# Reading an antibody interface with a HicB-like antitoxin

Target, a HicB-like antitoxin domain-containing protein: MERTFNIIIEKGESGYYISEVIGLPGCHTQATTIDELINRTKEAILLYLEVNQEALYPTTQFLELQQIKVTA

Starting antibody Fv: VH: EVQLVESGGGLVQPGGSLRLSCAASGFTLKSYRIHWVRQAPGKGLEWVAYINAQIGYIYYADSVKGRFTISADTSKNTAYLQMNSLRAEDTAVYYCARLLRSFSSGRISYLGLAYWGQGTLVTVSS VL: DIQMTQSPSSLSASVGDRVTITCRASQSIIYELAWYQQKPGKAPKLLIYSASSLQSGVPSRFSGSRSGTDFTLTISSLQPEDFATYYCQQNANSPYTFGQGTKVEIK

Co-folded model of the target and the binder:
Amino acid sequence: MERTFNIIIEKGESGYYISEVIGLPGCHTQATTIDELINRTKEAILLYLEVNQEALYPTTQFLELQQIKVTA
Amino acid sequence: EVQLVESGGGLVQPGGSLRLSCAASGFTLKSYRIHWVRQAPGKGLEWVAYINAQIGYIYYADSVKGRFTISADTSKNTAYLQMNSLRAEDTAVYYCARLLRSFSSGRISYLGLAYWGQGTLVTVSS
Amino acid sequence: DIQMTQSPSSLSASVGDRVTITCRASQSIIYELAWYQQKPGKAPKLLIYSASSLQSGVPSRFSGSRSGTDFTLTISSLQPEDFATYYCQQNANSPYTFGQGTKVEIK
């Protein structure tokens, strides 16, 4: 059964990439290239689902990601 | 007990072919990155390829790309290295190895090759 | 490709000596570096992972450190069983390259 997950990718100050999986709290990893990051993120998702089988059945639906500016 | 056992090495002429096997026990091979590493007589270690059969990722070193094919038969818990168009410089002991990783609080970390087979010798010679 | 330059190629030492082996990566690998020990006729054995973490069952006289792209393996007091060849390997990106090795010989 194929499932789609949305991820956020950011570049850290040390030049590495960081991923975070939307809907899987705490599921993240890092890598030096985008290709390796995606590979690692897929592996992390699969391990996460083994431990948290309820995450196979989402209770929410992804709509969009927005960047919002705030002046502090 | 985690074990990896290589087989299929031998003597072959230049241009020939061999298929190496890496039989795994004590773990499900499909779920891990399985690497091939070789060592020419009296030389250092050279990374050759890896496979992650669960997600379908395969990578090769440039020195073997187009000539070697890595695969897995998950029903037999075995990885394979099909070596074609063999050259004298492919002469080496071939090891298969399993990457050790950790998964904690949703974070995966990639550590190193903690489990190795005993190696199988491939000799490419007239 | 990330090249791993290991030095020295060989060294001679006596039991009890402090031994230092270095490995330099050609680009940032953060801390994704492993050290291996190999004895003749045997498969390599993982000693250190993540630059400085000791693998289970490895004696505490082995340690690893990182400064930028320079990595160091240290044996604080060399024992007879430590005469072997040592390799570094980067785990950051394929191809997962090894250093050329350092042979530690008895003096």

The site has two main parts. A helical stretch presents charged Glu36, Arg40, Glu43 and Glu50 alongside Ala44, Leu46, Leu47 and Tyr48, while strands and loops contribute Tyr16 and the segment from Pro25 to Thr33.

Binder residues are labelled VH or VL, and residues without a chain label belong to the target. Numbering is sequential along each chain, with no antibody scheme applied. All structures and binding effects here are inferred by computation, not observed. Each mutant is made from, and compared with, the best design so far: the incumbent.

## 1. VH Ser31, VH Arg107 and VL Ser28

Is binding lower or higher with arginine in place of VH Ser31, serine in place of VH Arg107 and threonine in place of VL Ser28?

Prediction: Higher. This mutant becomes the incumbent.

VH Ser31 has no stable partner, whereas arginine forms a salt bridge with Glu50. VH Ser107 still rests against His28 and adds a hydrogen bond to its backbone. VL Thr28 only grazes the target. Either new polar contact could explain the gain, but their effects cannot be separated.

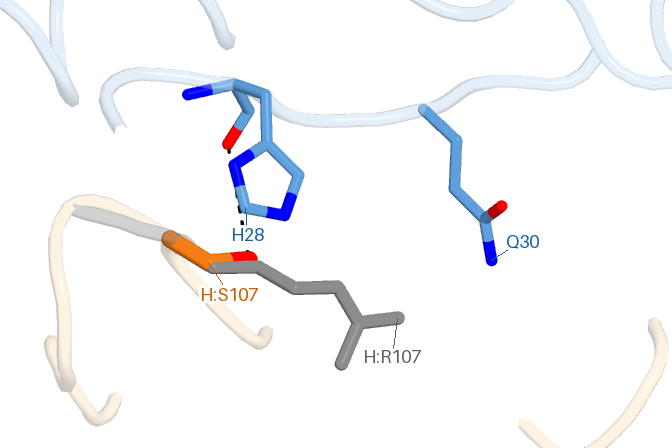
Serine (orange) in place of VH Arg107 (gray), with target His28 and Gln30 in blue. Only one of the repeated predictions is pictured each time, with dashes for its possible hydrogen bonds; some don't hold up in repeat predictions, and the text doesn't count them.

## 2. VH Ile108

Is leucine in place of VH Ile108 a neutral change for binding?

Prediction: Yes, about neutral. The incumbent stays.

In CDR-H3, isoleucine lies against Thr29, Glu43, Ala44 and Leu47. Leucine covers Arg40, Glu43 and Ala44, with backbone hydrogen bonds to His28 and Thr29, while VH Arg33 loses its salt bridge to Glu43. The two similar hydrophobic residues seem to trade comparable contacts.

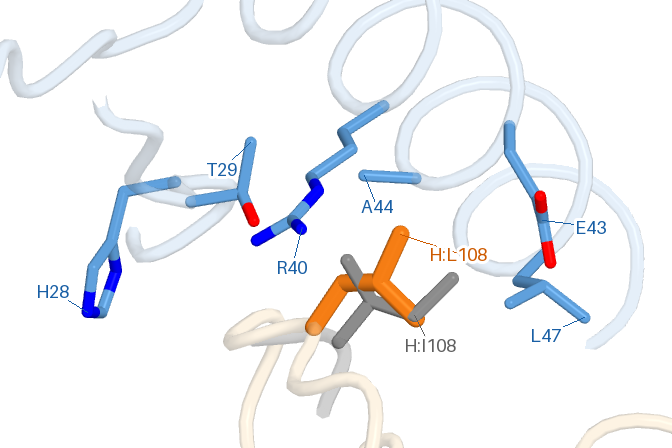
Leucine in place of VH Ile108, with His28, Thr29, Arg40, Glu43, Ala44 and Leu47.

## 3. VH Tyr50, VH Arg101 and VH Gly106

Do arginine in place of VH Tyr50, tyrosine in place of VH Arg101 and threonine in place of VH Gly106 affect binding?

Prediction: They seem to: binding weakens, so none is kept.

VH position 50 loses its hydrogen bond to Asn39, and VH position 101 exchanges a salt bridge with Glu43 for a hydrogen bond. VH Thr106 still bonds to His28 through its backbone. Removing a positive partner from acidic Glu43 is one plausible cost.

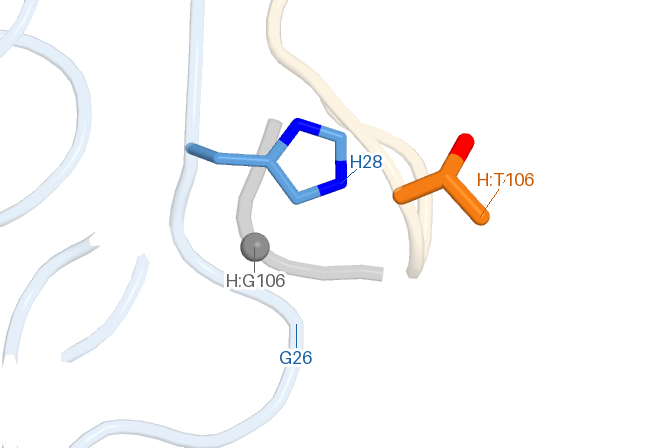
Threonine in place of VH Gly106 near Gly26 and His28, with the old binder laid onto the new pose.

## 4. VH Ser107

Is the mutant with glycine in place of VH Ser107 worse at binding than the incumbent?

Prediction: Yes, it is worse. Serine stays.

Serine presses against His28 and hydrogen-bonds to its backbone, but glycine merely brushes Gly26 and His28. Neighbouring VH Gly106 also loses its backbone bond to His28. Two consecutive glycines may leave the loop too flexible to sit well against this strand.

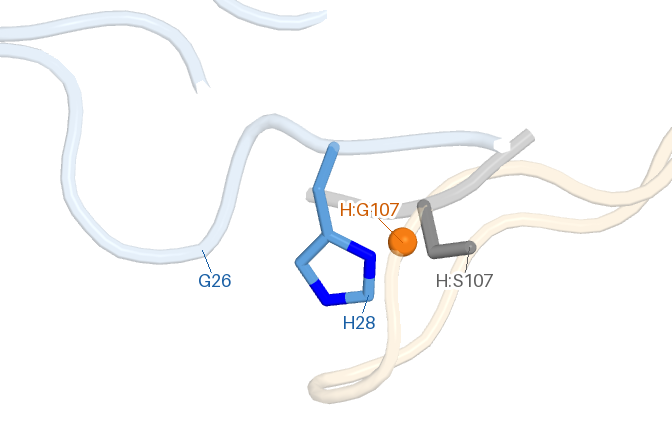
Glycine in place of VH Ser107, with Gly26 and His28.

## 5. VH Gln54, VH Gly106 and VH Ile108

Are leucine in place of VH Gln54, tyrosine in place of VH Gly106 and leucine in place of VH Ile108 worth keeping?

Prediction: Yes, binding improves. All three join the incumbent.

VH Tyr106 retains glycine's backbone bond to His28, lays its ring against Gly26, Cys27 and Tyr48, and hydrogen-bonds to target Asn52. VH Leu54 meets Leu46, as glutamine does. VH Leu108 repeats its contacts from mutant 2, where it is neutral alone. The extra surface covered by tyrosine is an attractive explanation, though that mutation is not isolated.

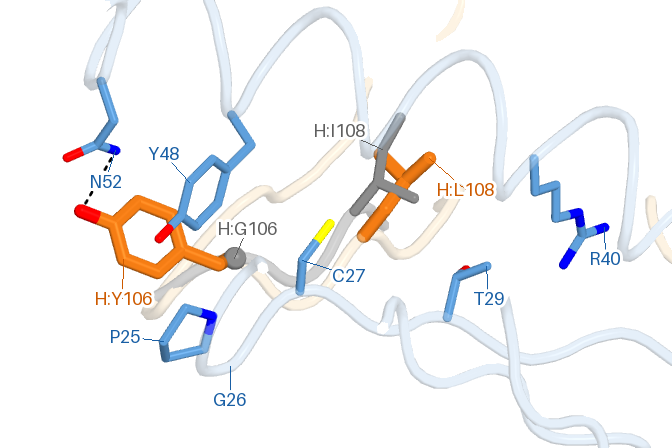
Leucine in place of VH Ile108 and tyrosine in place of VH Gly106, with Gly26, Cys27, Thr29, Arg40, Tyr48 and target Asn52.

## 6. VH Tyr110

Does the mutant with arginine in place of VH Tyr110 bind more tightly than the incumbent?

Prediction: No, far less tightly. Tyrosine stays.

Tyrosine lies against Arg40 and Glu43 and hydrogen-bonds to the latter. The mutant cannot be placed reliably on the target, so its contacts are unknown. Arginine might seem a natural partner for Glu43, but it removes the ring and could bring positive charge close to Arg40.

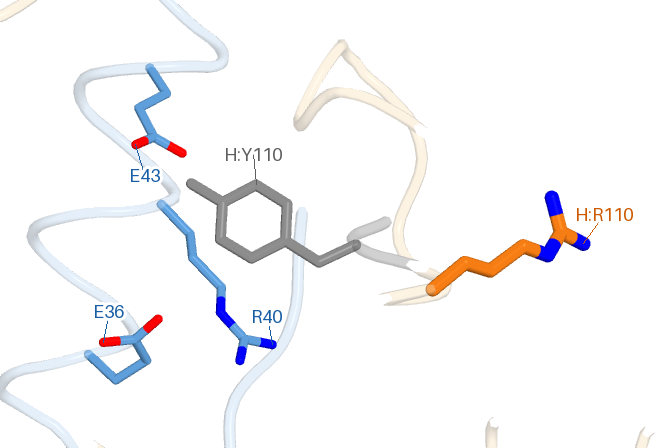
Arginine in place of VH Tyr110, with Glu36, Arg40 and Glu43.

## 7. VL Asn93

Is binding lower or higher with aspartate in place of VL Asn93?

Prediction: Neither; it is essentially the same. The incumbent stays.

In CDR-L3, a hydrogen bond to Thr33 gives way to simple packing, and the new negative charge sits near Glu36. Added contacts elsewhere, VH Leu54 with Glu43 and VL Tyr31 with Tyr16, may offset any repulsion.

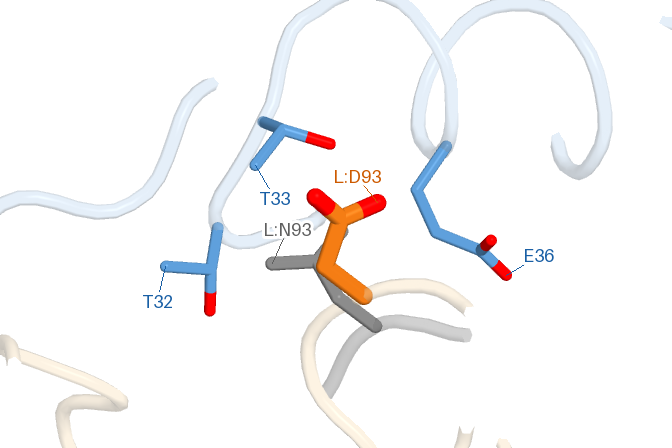
Aspartate in place of VL Asn93, with Thr32, Thr33 and Glu36.

## 8. VH Arg33, VH Ile55 and VH Tyr110

Is it neutral to put leucine in place of VH Arg33, threonine in place of VH Ile55 and phenylalanine in place of VH Tyr110?

Prediction: No, it is highly detrimental to binding. None is kept.

The mutations remove the charge that pairs with Glu36, shrink a side chain lying along Asn39, Lys42 and Glu43, and delete the hydroxyl available to Glu43. The modelled complex is too uncertain to show new contacts, and no single mutation can be blamed.

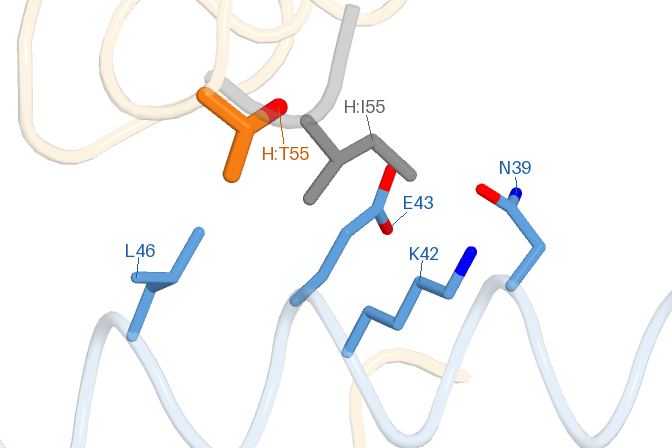
Threonine in place of VH Ile55, with Asn39, Lys42, Glu43 and Leu46.

## 9. VH Ser105

Does glycine in place of VH Ser105 affect binding?

Prediction: It seems to: binding improves. This mutant becomes the incumbent.

Both residues only skim Gly26, and the contact gained is elsewhere, between VL Tyr31 and Tyr16. Local contacts do not explain the result. Glycine may let CDR-H3 turn with less strain.

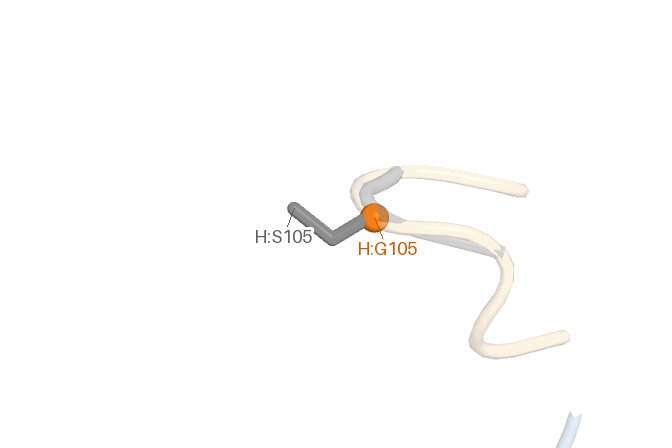
Glycine in place of VH Ser105, with no target residue close enough to draw.

## 10. VH Phe103, VL Tyr31 and VL Ala92

Is binding worse with aspartate in place of VH Phe103, glutamine in place of VL Tyr31 and serine in place of VL Ala92?

Prediction: Yes, far worse. The incumbent stays.

Phenylalanine covers Ala44, Leu47 and Tyr48, a hydrophobic patch ill suited to aspartate, which hardly reaches Leu47. VL Gln31 gives up the packing and backbone bond to Tyr16. VL Ser92 trades contact with Thr32 for a backbone bond to Arg40. Losing both aromatic rings probably outweighs the polar gains.

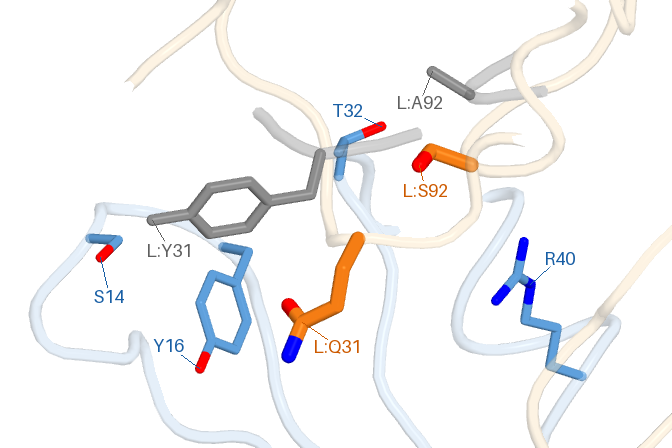
Serine in place of VL Ala92 and glutamine in place of VL Tyr31, with Ser14, Tyr16, Thr32 and Arg40.

## 11. VH Tyr50, VH Tyr106 and VH Ser107

Are serine in place of VH Tyr50, valine in place of VH Tyr106 and threonine in place of VH Ser107 worth keeping?

Prediction: No, binding declines sharply. All three are dropped.

VH Val106 still meets Gly26 and Tyr48 but loses Cys27 and the bonds to His28 and target Asn52. VH Thr107 touches His28 without hydrogen-bonding, and VH Ser50 loses a marginal contact with Asn39. Adjacent beta-branched residues may fit this stretch of CDR-H3 poorly.

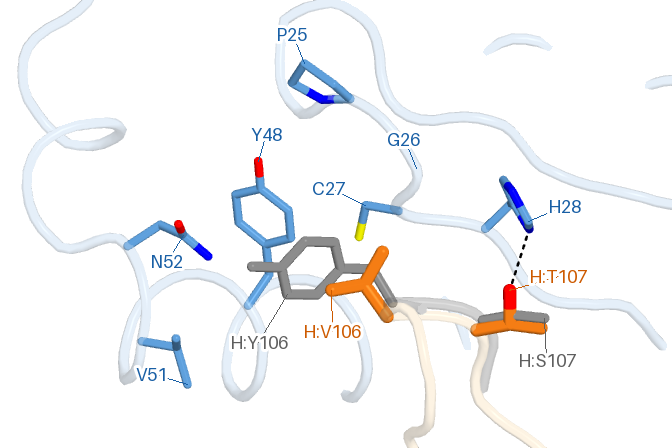
Valine in place of VH Tyr106 and threonine in place of VH Ser107, with Gly26, Cys27, His28, Tyr48 and target Asn52.

## 12. VH Leu54, VH Tyr106 and VH Ser107

Does the Fv bind more tightly with glutamine in place of VH Leu54, glycine in place of VH Tyr106 and arginine in place of VH Ser107?

Prediction: No, far less tightly. The incumbent stays.

All three restore starting residues. VH Gln54 keeps Leu46 but loses Glu43 and Leu47, and VH Gly106 retains only the backbone bond to His28. VH Arg107 hydrogen-bonds to Gln30 instead of His28. The result supports the incumbent's three residues as a group, probably because they cover more surface.

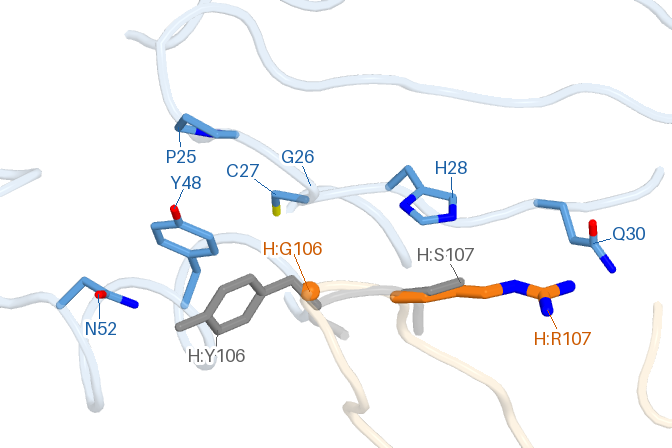
Glycine in place of VH Tyr106 and arginine in place of VH Ser107, with Gly26, Cys27, His28, Gln30, Tyr48 and target Asn52.

## 13. VH Ser107

With VH Gly105 and VH Tyr106 now present, is binding lower or higher with glycine in place of VH Ser107?

Prediction: Much lower. Serine stays.

The hydrogen bond and close fit to His28 disappear again, and several CDR-L1 contacts go too. Together with mutant 4, this suggests that serine's hold on His28 matters in both loop settings. Glycine's predicted benefit at VH position 105 does not extend two residues along.

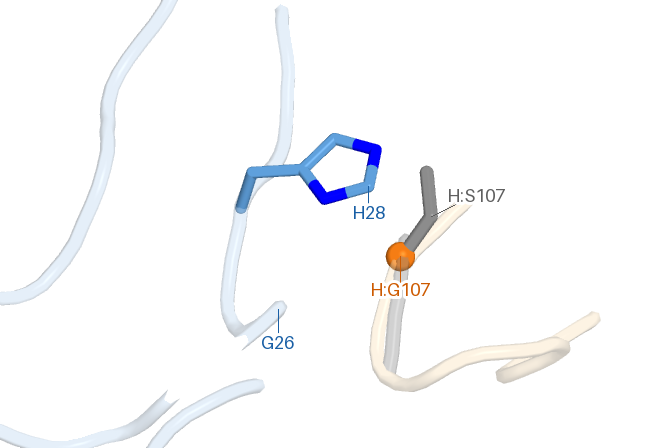
Glycine in place of VH Ser107, beside Gly26 and His28.

## 14. VH Leu108, VH Tyr110 and VL Ile30

Is it neutral to put phenylalanine in place of VH Leu108, asparagine in place of VH Tyr110 and phenylalanine in place of VL Ile30?

Prediction: No, it greatly harms binding. None is kept.

VH Phe108 loses Arg40, Ala44 and the backbone bond to His28. VH Asn110 bonds to Glu36 but leaves Arg40 and Glu43, while VL Phe30 adds contact with Ser14. VH Phe103 also slips off Ala44 and Tyr48, suggesting a wider disturbance of CDR-H3.

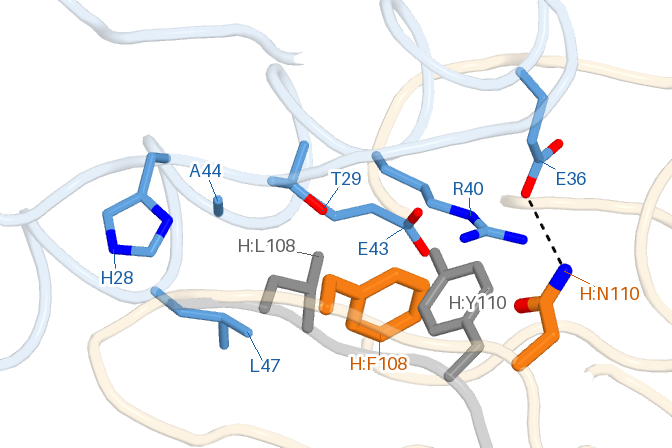
Phenylalanine in place of VH Leu108 and asparagine in place of VH Tyr110, with His28, Thr29, Glu36, Arg40, Glu43 and Ala44.

## 15. VH Leu54, VH Phe103 and VL Tyr96

Do phenylalanine in place of VH Leu54, glycine in place of VH Phe103 and glycine in place of VL Tyr96 affect binding?

Prediction: They seem to: binding weakens greatly. The incumbent stays.

VH Phe54 touches the same residues as leucine, but neither glycine holds the target. VH position 103 loses Ala44, Leu47 and Tyr48, and VL position 96 loses its hydrogen bond to Glu36. These two missing rings are the likelier causes.

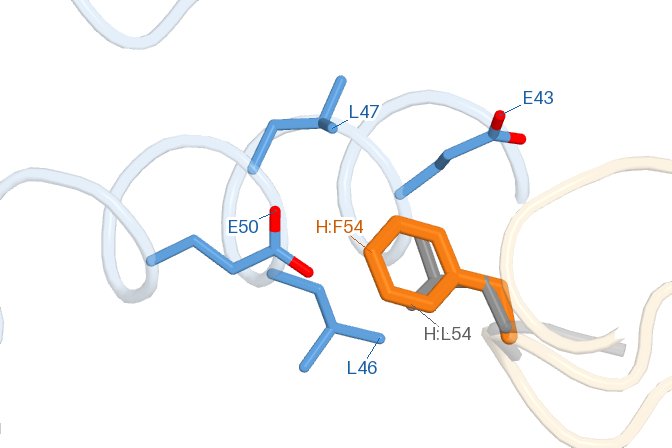
Phenylalanine in place of VH Leu54, with Glu43, Leu46, Leu47 and Glu50.

## 16. VH Phe103

Is the mutant with methionine in place of VH Phe103 worse at binding than the incumbent?

Prediction: Yes, far worse. Phenylalanine stays.

Methionine keeps Leu47 but misses Ala44 and Tyr48, and VH Tyr106 loses its Gly26 contact and backbone bond to His28. Hydrophobicity alone appears insufficient: the flat, rigid ring may both span the patch and brace the loop.

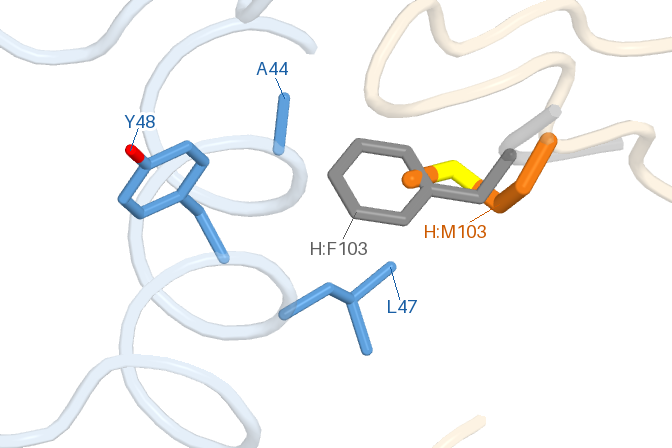
Methionine in place of VH Phe103, with Ala44, Leu47 and Tyr48.

## The final design

Mutant 9 is the overall best, and it is predicted to bind far better than the starting Fv, with a confidently modelled interface. It carries VH Arg31, VH Ser107 and VL Thr28 from mutant 1; VH Leu54, VH Tyr106 and VH Leu108 from mutant 5; and its own VH Gly105.

Final sequences: VH: EVQLVESGGGLVQPGGSLRLSCAASGFTLKRYRIHWVRQAPGKGLEWVAYINALIGYIYYADSVKGRFTISADTSKNTAYLQMNSLRAEDTAVYYCARLLRSFSGYSLSYLGLAYWGQGTLVTVSS VL: DIQMTQSPSSLSASVGDRVTITCRASQTIIYELAWYQQKPGKAPKLLIYSASSLQSGVPSRFSGSRSGTDFTLTISSLQPEDFATYYCQQNANSPYTFGQGTKVEIK

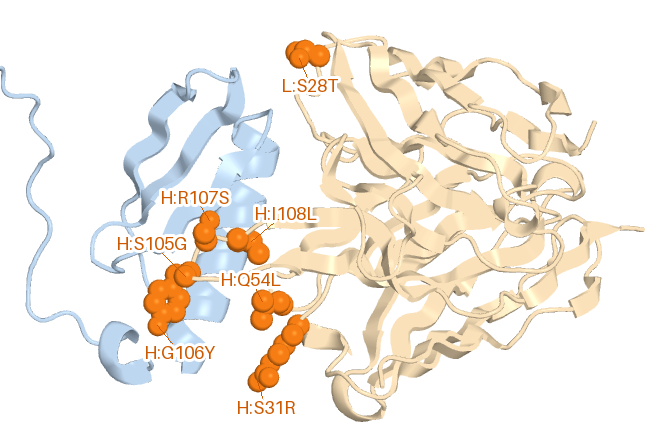
The whole final complex, with the target pale blue, the binder pale orange and side chains that differ from the start as orange spheres.

## What this target wants from a binder

The predictions favor a CDR-H3 that joins the His28 strand to the helical face. Single mutations give the clearest evidence: phenylalanine at VH 103 over Ala44, Leu47 and Tyr48; serine at VH 107 against His28; tyrosine at VH 110 across Arg40 and Glu43; and glycine at VH 105, which scarcely meets the target. Either leucine or isoleucine suits VH 108.

With less certainty, because they change only in groups, the predictions favor tyrosine at VH 106, hydrophobic side chains at VH 54 and VH 55, and arginines at VH 31, VH 33 and VH 101 facing Glu50, Glu36 and Glu43, respectively. The same caution applies to VL Tyr31 on Tyr16 and VL Tyr96 at Glu36.

They argue against replacing the ring at VH 103, even with hydrophobic methionine, removing the side chain at VH 107, or putting arginine at VH 110. Extra polar bonds elsewhere are not predicted to rescue a design that loses this central packing.